# A nanobody interface with a tRNA methyltransferase

The target is tRNA(Phe) 7-((3-amino-3-carboxypropyl)-4-demethylwyosine(37)-N(4))-methyltransferase.

Target sequence: MEFSQYKANAMGKLEAAKSKGLVDEGVIEVLNAFNSHPDIFTTSSCAGRLQLIVLPDIGRKDSVELRKTWHRPVEFEEVKDALDNLDIPSNSIVILQGQSPIFHIACRTMELAQKFRGIVHSQGWKYSSLLTGNEDKWVVEILSANRIDNLLYREGVIDSPDDERLKFIIEESNKILVKAQARLEALEYIPSGL

Starting nanobody, numbered sequentially along the chain: QVQLQESGGGLVQAGGSLRLSCAASERPYGIDFMGWFRQGPGKEREFAAAINLDDGGTYYADSVKGRFTISRDNDKNTVYLQMNSLKPDDTAVYYCAAASLLSYGYELDEDTVQYWGQGTQVTVSS

A model of the two together, with the target as the first chain:
């Protein structure tokens, strides 16, 4: 299949996903800019996220990994409600984690993919990499090092933080996500320098 | 570091059932989906099924929908593919795969799979 056909197919899927509200609003301008370049198209994206993670005890039994995910900053009440509604097993470790936006970009040539990757690295997307490649297309993952992991408590062993402490943790985690998202605007200008 | 190991492949009669397992050595940072691809003789590798490790949502290729069921074992980072009503056309090497995102078509994209298993052969005799 030719690159232009791969791109046409991906754009059809993207438009369908947009019409269903399944594309994070905060990345749409970046996607438009990337897809405006004839030798590039996007296949997936995420605007970043916060996750509440319940890790099972090392002891194996009665342990279930549970997760609650938001693709945006969160309010204290949302995290509190999630904690109250999970049946968290004894000895589970509870974590609040924030993660960077992610994009997957197909490039027509290896030279273009390497150039693209180099530019995003220089703008702070330090974990970006070339994932795959063949004669038809080369795929780059865009990812930054912006991340935060907060060990909140161990159920039944170490008490959860009080409301003031939890609000502080959530606020700082939101700031890390927002800081990562602030780098999105610069990505819009990368296609023009290729 | 992350290793995916498939098991459960073999020879089965048409109409029969088989259950594949994929054990992950650990859940790597940023991986939200696990699933299966398959490659039949002389064919390109194609998506079969995926599961969202966070909410348990499942996704299937049309060719296996209603016959295959993907599931997970939270305690062991293990994903299963229950294959029922098997047909000779299901003969393939089945590969476990792990990725951070689905493509916009709600399938794993072979080009963005970050971890692959070695594959397990499933042969369906007529």
């Amino acid at each position: 299949m030719e690159f232009s056909q791969y791109k046409a197919n991906a754009m059809g899927k993207l438009e369908a996903a947009k019409s269903k509200g399944l594309v994070d609003e905060g990345v749409i301008e970046v996607l438009n800019a990337f897809n405006s370049h004839p030798d590039i198209f996007t296949t997936s994206s995420c605007a970043g996220r916060l996750q509440l993670i319940v890790l099972p005890d090392i002891g194996r039994k009665d342990s279930v990994e549970l997760r609650k995910t938001w693709h945006r900053p969160v309010e204290f009440e949302e995290v509190k409600d999630a904690l109250d509604n999970l049946d968290i097993p004894s000895n589970s470790i509870v974590i609040l984690q924030g993660q960077s936006p992610i994009f997957h970009i197909a490039c027509r040539t290896m030279e273009l993919a390497q150039k693209f990757r180099g530019i995003v690295h220089s703008q702070g997307w330090k974990y970006s990499s070339l994932l795959t490649g063949n004669e038809d297309k080369w795929v780059v993952e865009i990812l930054s090092a912006n991340r935060i992991d907060n060990l909140l408590y161990r159920e039944g062993v170490i008490d959860s933080p009080d409301d003031e402490r939890l609000k502080f943790i959530i606020e700082e985690s939101n700031k890390i996500l927002v800081k990562a998202q602030a780098r999105l605007e610069a990505l819009e200008y990368i296609p023009s320098g290729l | 570091q992350v290793q995916l190991q498939e098991s459960g492949g073999g020879l089965v009669q048409a109409g029969g059932s088989l259950r594949l397992s994929c054990a992950a050595s650990e859940r790597p940072y940023g991986i939200d989906f696990m699933g299966w691809f398959r490659q039949g003789p002389g064919k390109e590798r194609e998506f079969a099924a995926a599961i969202n490790l966070d909410d348990g949502g499942t996704y299937y290729a049309d060719s296996v929908k209603g016959r295959f069921t993907i599931s997970r074992d939270n305690d062991k980072n293990t994903v299963y593919l229950q294959m029922n009503s098997l047909k000779p056309d299901d003969t393939a090497v089945y590969y476990c795969a792990a990725a951070s995102l689905l493509s916009y078509g709600y399938e794993l994209d072979e080009d963005t799979v970050q971890y692959w298993g070695q594959g397990t052969q499933v042969t369906v005799s007529s």

All structures and binding outcomes here are computational predictions; none comes from measurement.

## CDR2 and the strand around target Thr69

The first variant is Asp54Ser. In CDR2, Asp54 forms a salt bridge with the target's Arg67 and hydrogen bonds with its Gln51 and Thr69. The variant outperforms the starting design in silico and becomes the parent. Serine keeps a hydrogen bond to Thr69 and still rests against Arg67, while the binder's Tyr104 gains contacts elsewhere. A small, neutral hydroxyl may fit this spot more easily than a carboxylate.

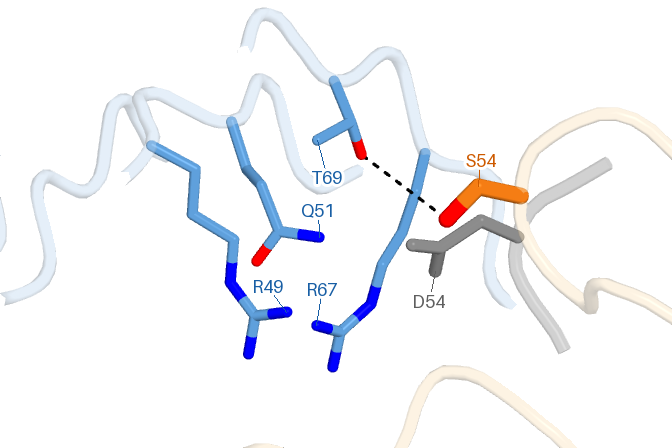
Asp54Ser beside target Gln51, Arg67 and Thr69, with the old side chain gray, the new one orange and target residues blue. These views use one predicted model apiece and draw its polar contacts as dashes; some don't hold up in repeat predictions, and the text doesn't count them.

## CDR3 and its surroundings

Pro28Phe + Tyr104Phe alters CDR1 and CDR3. Pro28 grazes the target's Arg67, whereas Tyr104 lies in a pocket between the target's helical Lys13, Leu14 and Leu31 and its Thr42–Ser45 strand, hydrogen bonding to the strand. The pair scores far below the parent. No reliable bound arrangement emerges, so contacts cannot explain the drop.

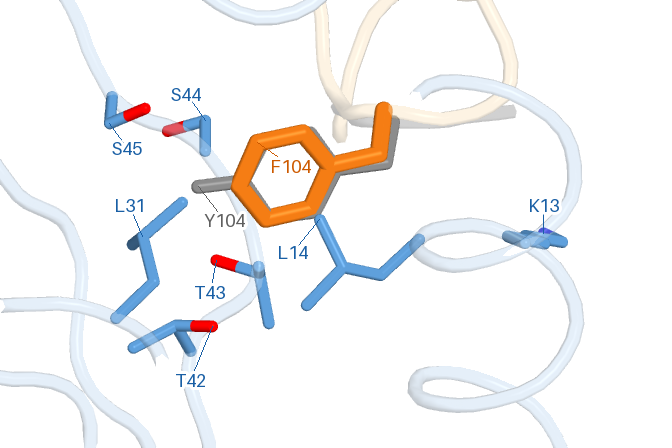
Tyr104Phe among target Lys13, Leu14, Leu31 and Thr42–Ser45.

Tyr104Phe + Tyr106Gly combines the same pocket mutation with removal of a side chain that packs against and hydrogen bonds to the target's Leu22. This variant scores above the parent and replaces it. Phe104 gives up the hydrogen bonds to target Ser44 and Ser45, but retains the backbone pairing with Thr43 and adds Ala17 to its packing. Gly106 makes no lasting contact. The pocket may be content with a nonpolar ring, or glycine may relax the loop; the two effects cannot be separated.

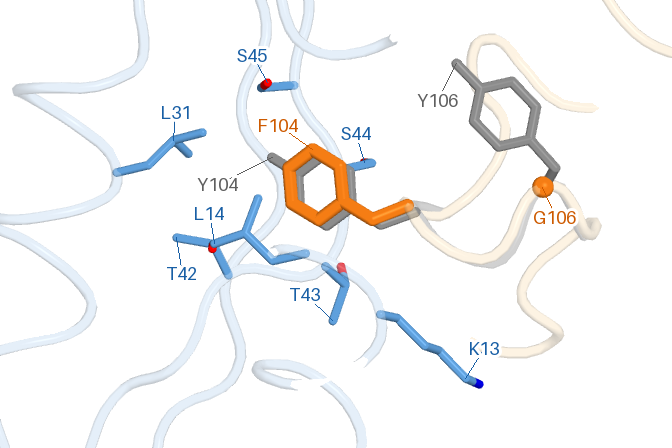
Tyr104Phe + Tyr106Gly, with target Lys13, Leu14, Leu31 and Thr42–Ser45.

Ala99Ser adds a hydroxyl to a CDR3 residue with no steady target contact. It underperforms in silico and is dropped. Serine does not reach the target either, but the binder's Leu101 loses target Cys46, and its Gly30 loses a backbone hydrogen bond to target Arg49. An indirect change in loop shape is plausible.

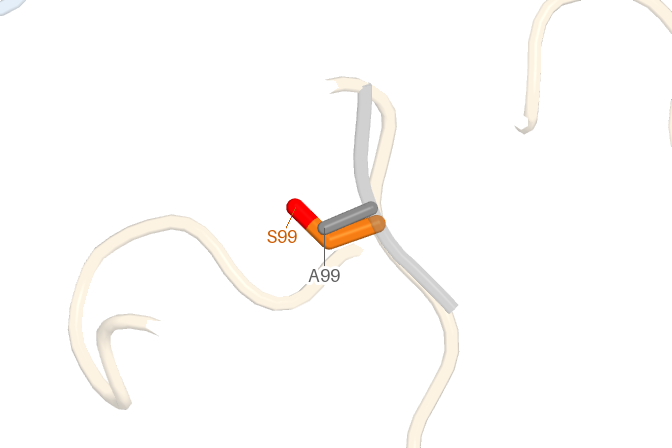
Ala99Ser, with no target residue near enough to be drawn.

In Ser103Asp + Asp111Ser, one CDR3 position gains a charge and another loses one. Ser103 brushes the target's Thr43 and Ser44; Asp111 forms a salt bridge with its Lys137 and packs against Thr132 and Val139. The result is about level with the parent, which stays. Asp103 pairs with target Lys13, and Ser111 hydrogen bonds to Lys137. The changes could offset each other, or both could matter little.

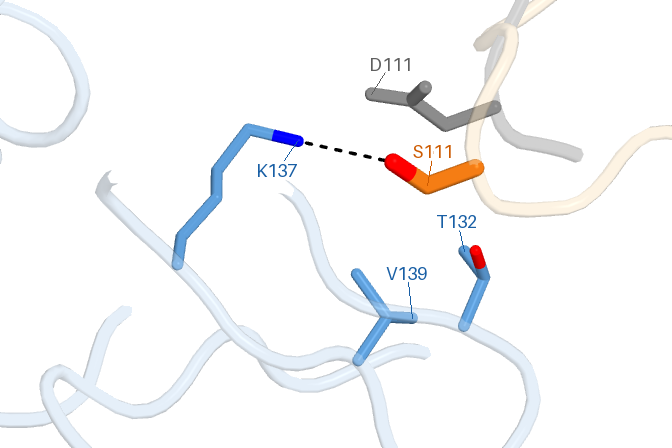
Asp111Ser near target Thr132, Lys137 and Val139.

## CDR1 and the target's sheet

Gly30Thr puts a side chain on a residue whose backbone hydrogen bonds to the target's Arg49. The variant ties approximately with the parent and is not kept. Thr30 only skims Arg49, while the binder's Tyr29 gains a backbone hydrogen bond to target Arg67, perhaps an even exchange.

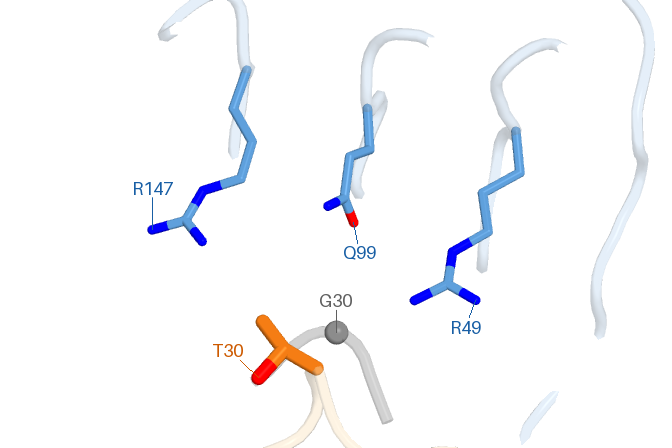
Gly30Thr with target Arg49, Gln99 and Arg147.

Pro28Phe + Ile31Ser changes two residues near the target's Arg67: Pro28 touches it lightly, and Ile31 bonds to it through the backbone. The combination outperforms the parent in silico and is carried forward. Ser31 preserves that bond, and Phe28 makes only glancing contact with target Glu65 and Arg67.

The binder's Arg27 leaves its salt bridge with target Glu65, escapes the like charge of Arg67, and settles against Ile58 and the backbone of Pro56. The binder's Tyr29 gains target Leu55. The benefit probably comes from reseating CDR1, though neither mutation can take sole credit. Phe28 and Phe104 now coexist, so their earlier poor showing is not a simple incompatibility.

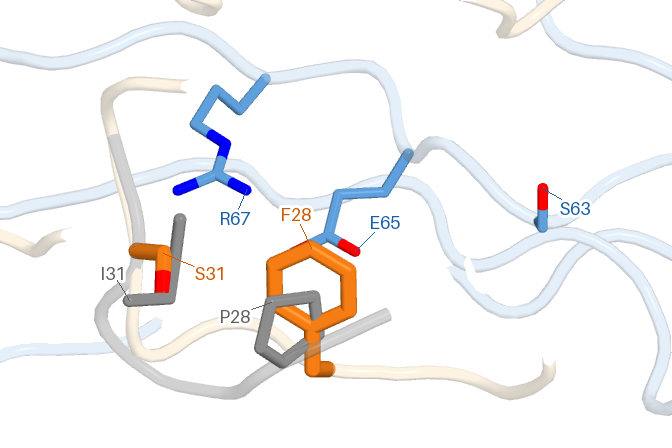
Pro28Phe + Ile31Ser beside target Ser63, Glu65 and Arg67.

Tyr29Met + Asp111Lys replaces a ring lying on the target's Ile53, Leu55 and Gln97, and reverses the charge facing its Lys137. It scores far below the parent. Met29 touches target Leu55 and Ile95 but loses Ile53, Gln97 and a backbone hydrogen bond to Glu65. Lys111 places positive charge beside Lys137. Poorer packing, repulsion or both could be responsible.

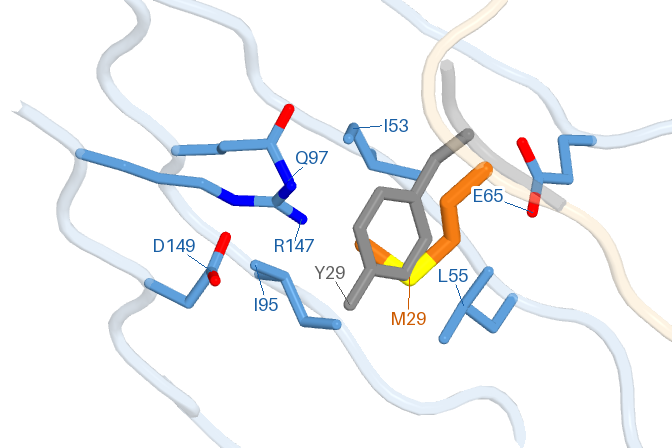
Tyr29Met with target Ile53, Leu55, Glu65, Ile95 and Gln97.

## Around target Lys13 and Ser44

Ser103Asp now appears alone, at the position that lightly touches the target's Thr43 and Ser44. Performance is essentially unchanged, and the parent is retained. The salt bridge to target Lys13 forms again, but at the pocket's rim it may only repay the cost of stripping water from the charges.

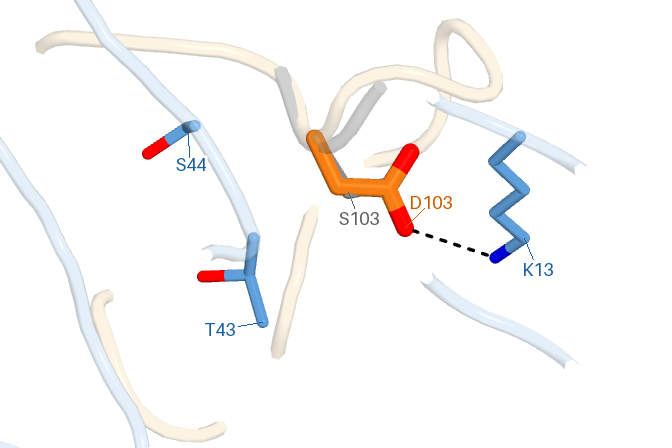
Ser103Asp with target Lys13, Thr43 and Ser44.

Phe104Leu substitutes a smaller, branched hydrophobe for the ring packed among the target's Leu14, Ala17, Val23, Leu31 and Thr42–Ser45. The variant underperforms heavily in silico, and no dependable complex is predicted. Because the mutation stands alone, it suggests that this pocket needs the size or flatness of a ring as well as hydrophobicity.

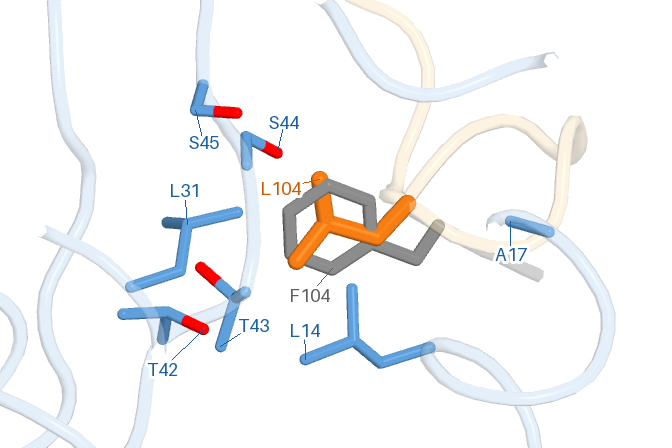
Phe104Leu among target Leu14, Ala17, Leu31 and Thr42–Ser45.

Ser31Asp + Leu101Val involves the backbone link to the target's Arg67 and a CDR3 leucine spanning its Ser44, Ser45, Cys46, Ile102 and His104. This pair falls far below the parent. Asp31 loses the hydrogen bond and forms no salt bridge with Arg67, while Val101 reaches only Ser44. Valine looks too short for the site, although either loss may contribute.

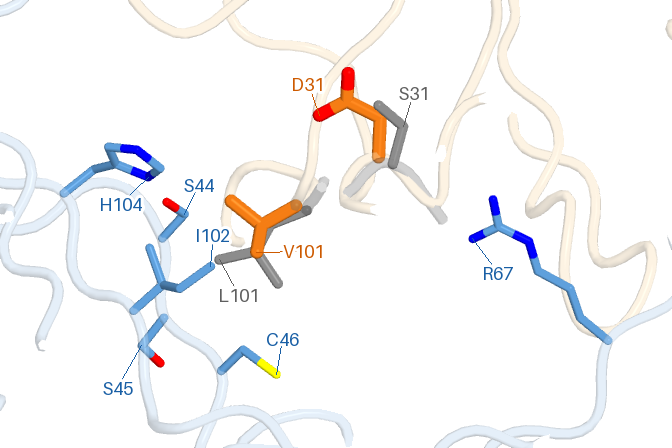
Leu101Val + Ser31Asp with target Ser44–Cys46, Arg67, Ile102 and His104.

Met34Arg + Gly105Glu introduces charges where Met34 packs on the target's Val64 and Gly105 just meets its Lys13. Here the variant scores well below the parent, a large drop. Arg34 has no stable target contact. Glu105 forms a salt bridge with Lys13, but the binder's Phe104 no longer packs on that lysine. The ion pair apparently cannot make up for lost packing or a disturbed loop.

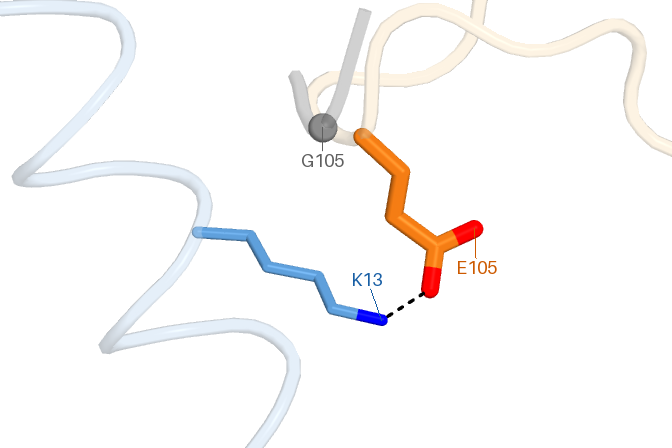
Gly105Glu next to target Lys13.

## Contacts across the three loops

Ser54Asn + Leu102Phe enlarges two binder residues. Ser54 hydrogen bonds to the side chain and backbone of the target's Thr69, and Leu102 grazes its Ser44. The variant greatly underperforms in silico and yields no trustworthy docking arrangement. Crowding at either site is possible, but there are no contacts to confirm it.

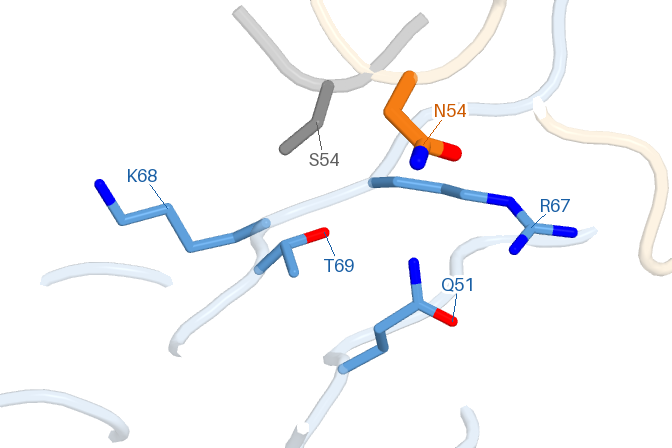
Ser54Asn near target Gln51, Arg67, Lys68 and Thr69.

Tyr29Phe + Phe104Asn removes the hydroxyl from the ring on the target's Ile53, Leu55 and Gln97, and makes the pocket residue small and polar. It scores far below the parent. Phe29 retains only Leu55. Asn104 hydrogen bonds to target Thr42 and Ser45 but loses Lys13, Ala17, Val23 and Leu31. An underfilled pocket would agree with the leucine result, though position 29 may share the blame.

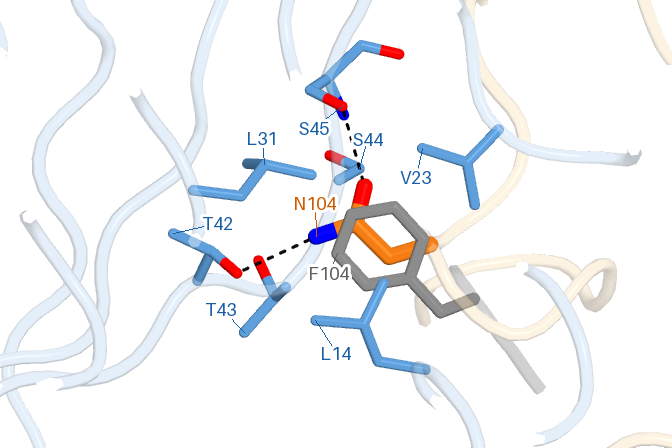
Phe104Asn with target Leu14, Val23, Leu31 and Thr42–Ser45.

Gly30Asn changes a residue that, in this parent, scarcely reaches the target's Arg49. The two designs perform about equally, so glycine stays. Asn30 makes no persistent contact, and the binder's Ser54 loses its bond to the backbone of target Thr69. As with threonine, the side chain seems to contribute little.

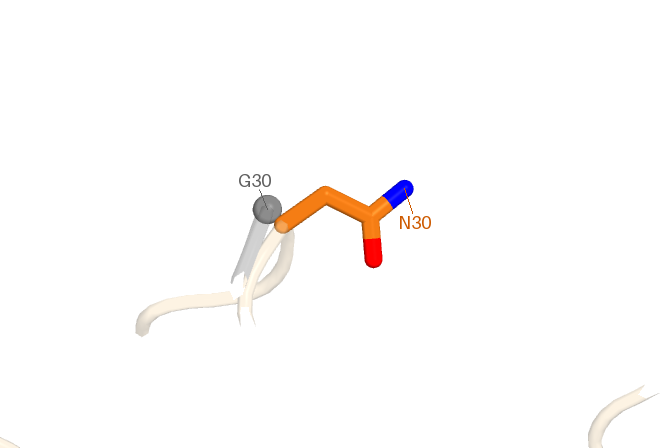
Gly30Asn, with no target residue within drawing range.

Phe28Ile + Ser103Tyr alters two lightly engaged residues, the first near the target's Glu65 and Arg67, the second near its Thr43 and Ser44. The variant underperforms by a wide margin in silico, with no convincing complex. Tyrosine may be too bulky where aspartate is tolerated, or isoleucine may reshape CDR1; the cause remains open.

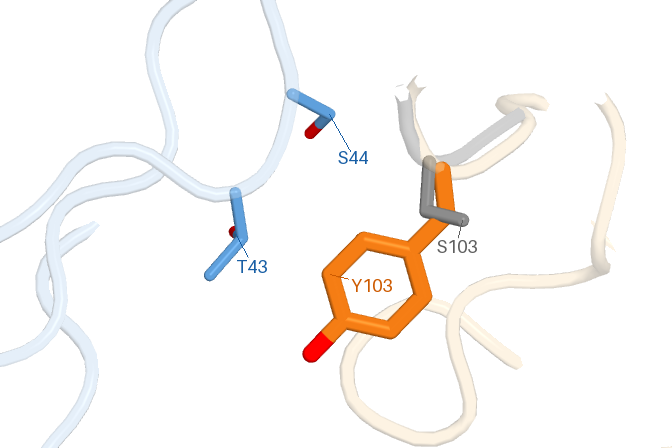
Ser103Tyr beside target Thr43 and Ser44.

Leu101Tyr puts a ring in place of the leucine that contacts the target's Ser44–Cys46, Ile102 and His104. It scores far below the parent. Tyr101 keeps Cys46, Ile102 and His104 and reaches Arg49, but loses Ser44 and Ser45. The binder's Ser31 and Ser54 also lose hydrogen bonds to target Arg67 and the Thr69 backbone, respectively. The larger side chain probably shifts the whole nanobody.

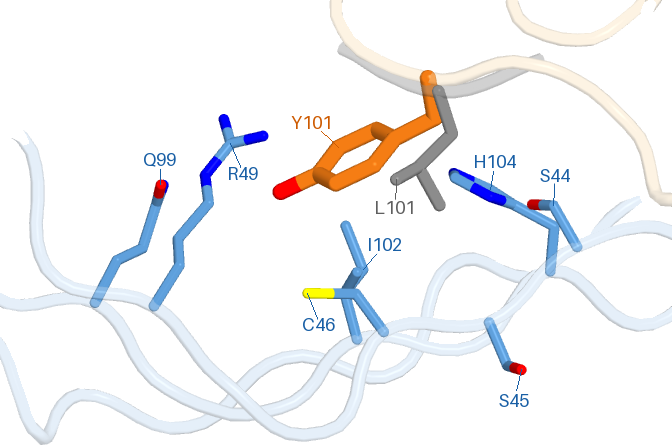
Leu101Tyr with target Ser44–Cys46, Arg49, Ile102 and His104.

## The assembled interface

The best design carries Pro28Phe + Ile31Ser + Asp54Ser + Tyr104Phe + Tyr106Gly. It scores far above the starting nanobody, and its predicted interface is moderately confident.

Final sequence: QVQLQESGGGLVQAGGSLRLSCAASERFYGSDFMGWFRQGPGKEREFAAAINLSDGGTYYADSVKGRFTISRDNDKNTVYLQMNSLKPDDTAVYYCAAASLLSFGGELDEDTVQYWGQGTQVTVSS

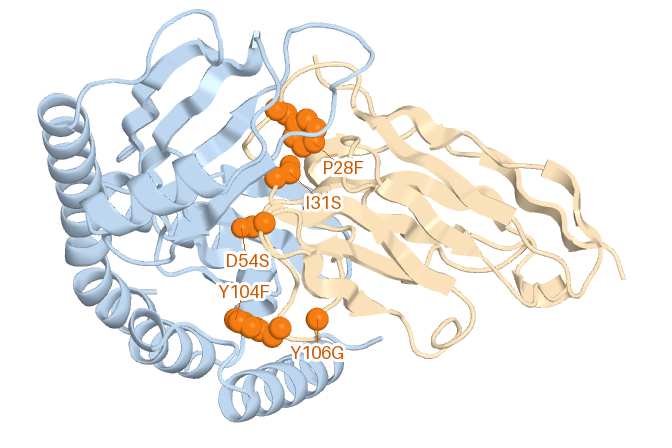
The whole final complex, with the target pale blue, the binder pale orange and side chains that differ from the start as orange spheres.

## What this target wants from a binder

The predictions favor close-fitting side chains at two CDR3 positions. Binder position 104 wants an aromatic ring in the pocket formed by target Leu14, Ala17, Val23, Leu31 and Thr42–Ser45, with its backbone paired to Thr43. Position 101 suits leucine, which spans target Ser44–Cys46, Ile102 and His104.

Elsewhere, the models favor a small hydroxyl at binder position 54 facing target Thr69, and a CDR1 that lays Tyr29 on target Ile53 and Leu55 and holds Arg27 away from Arg67. The binder's Asp32, paired with target Arg49 and Arg67, and Thr112, against His104 and Leu131, also contribute contacts but are never mutated. Position 111 accepts aspartate or, alongside Asp103, serine near target Lys137. Position 30 tolerates threonine and asparagine.

The clearest things to avoid are leucine at 104, tyrosine at 101 and serine at 99. Asparagine at 104, valine at 101, lysine at 111 and replacement of Tyr29 are suspect, but appear only with other mutations. Added salt bridges to target Lys13 bring no predicted gain: shape and loop placement seem to matter more than extra ion pairs.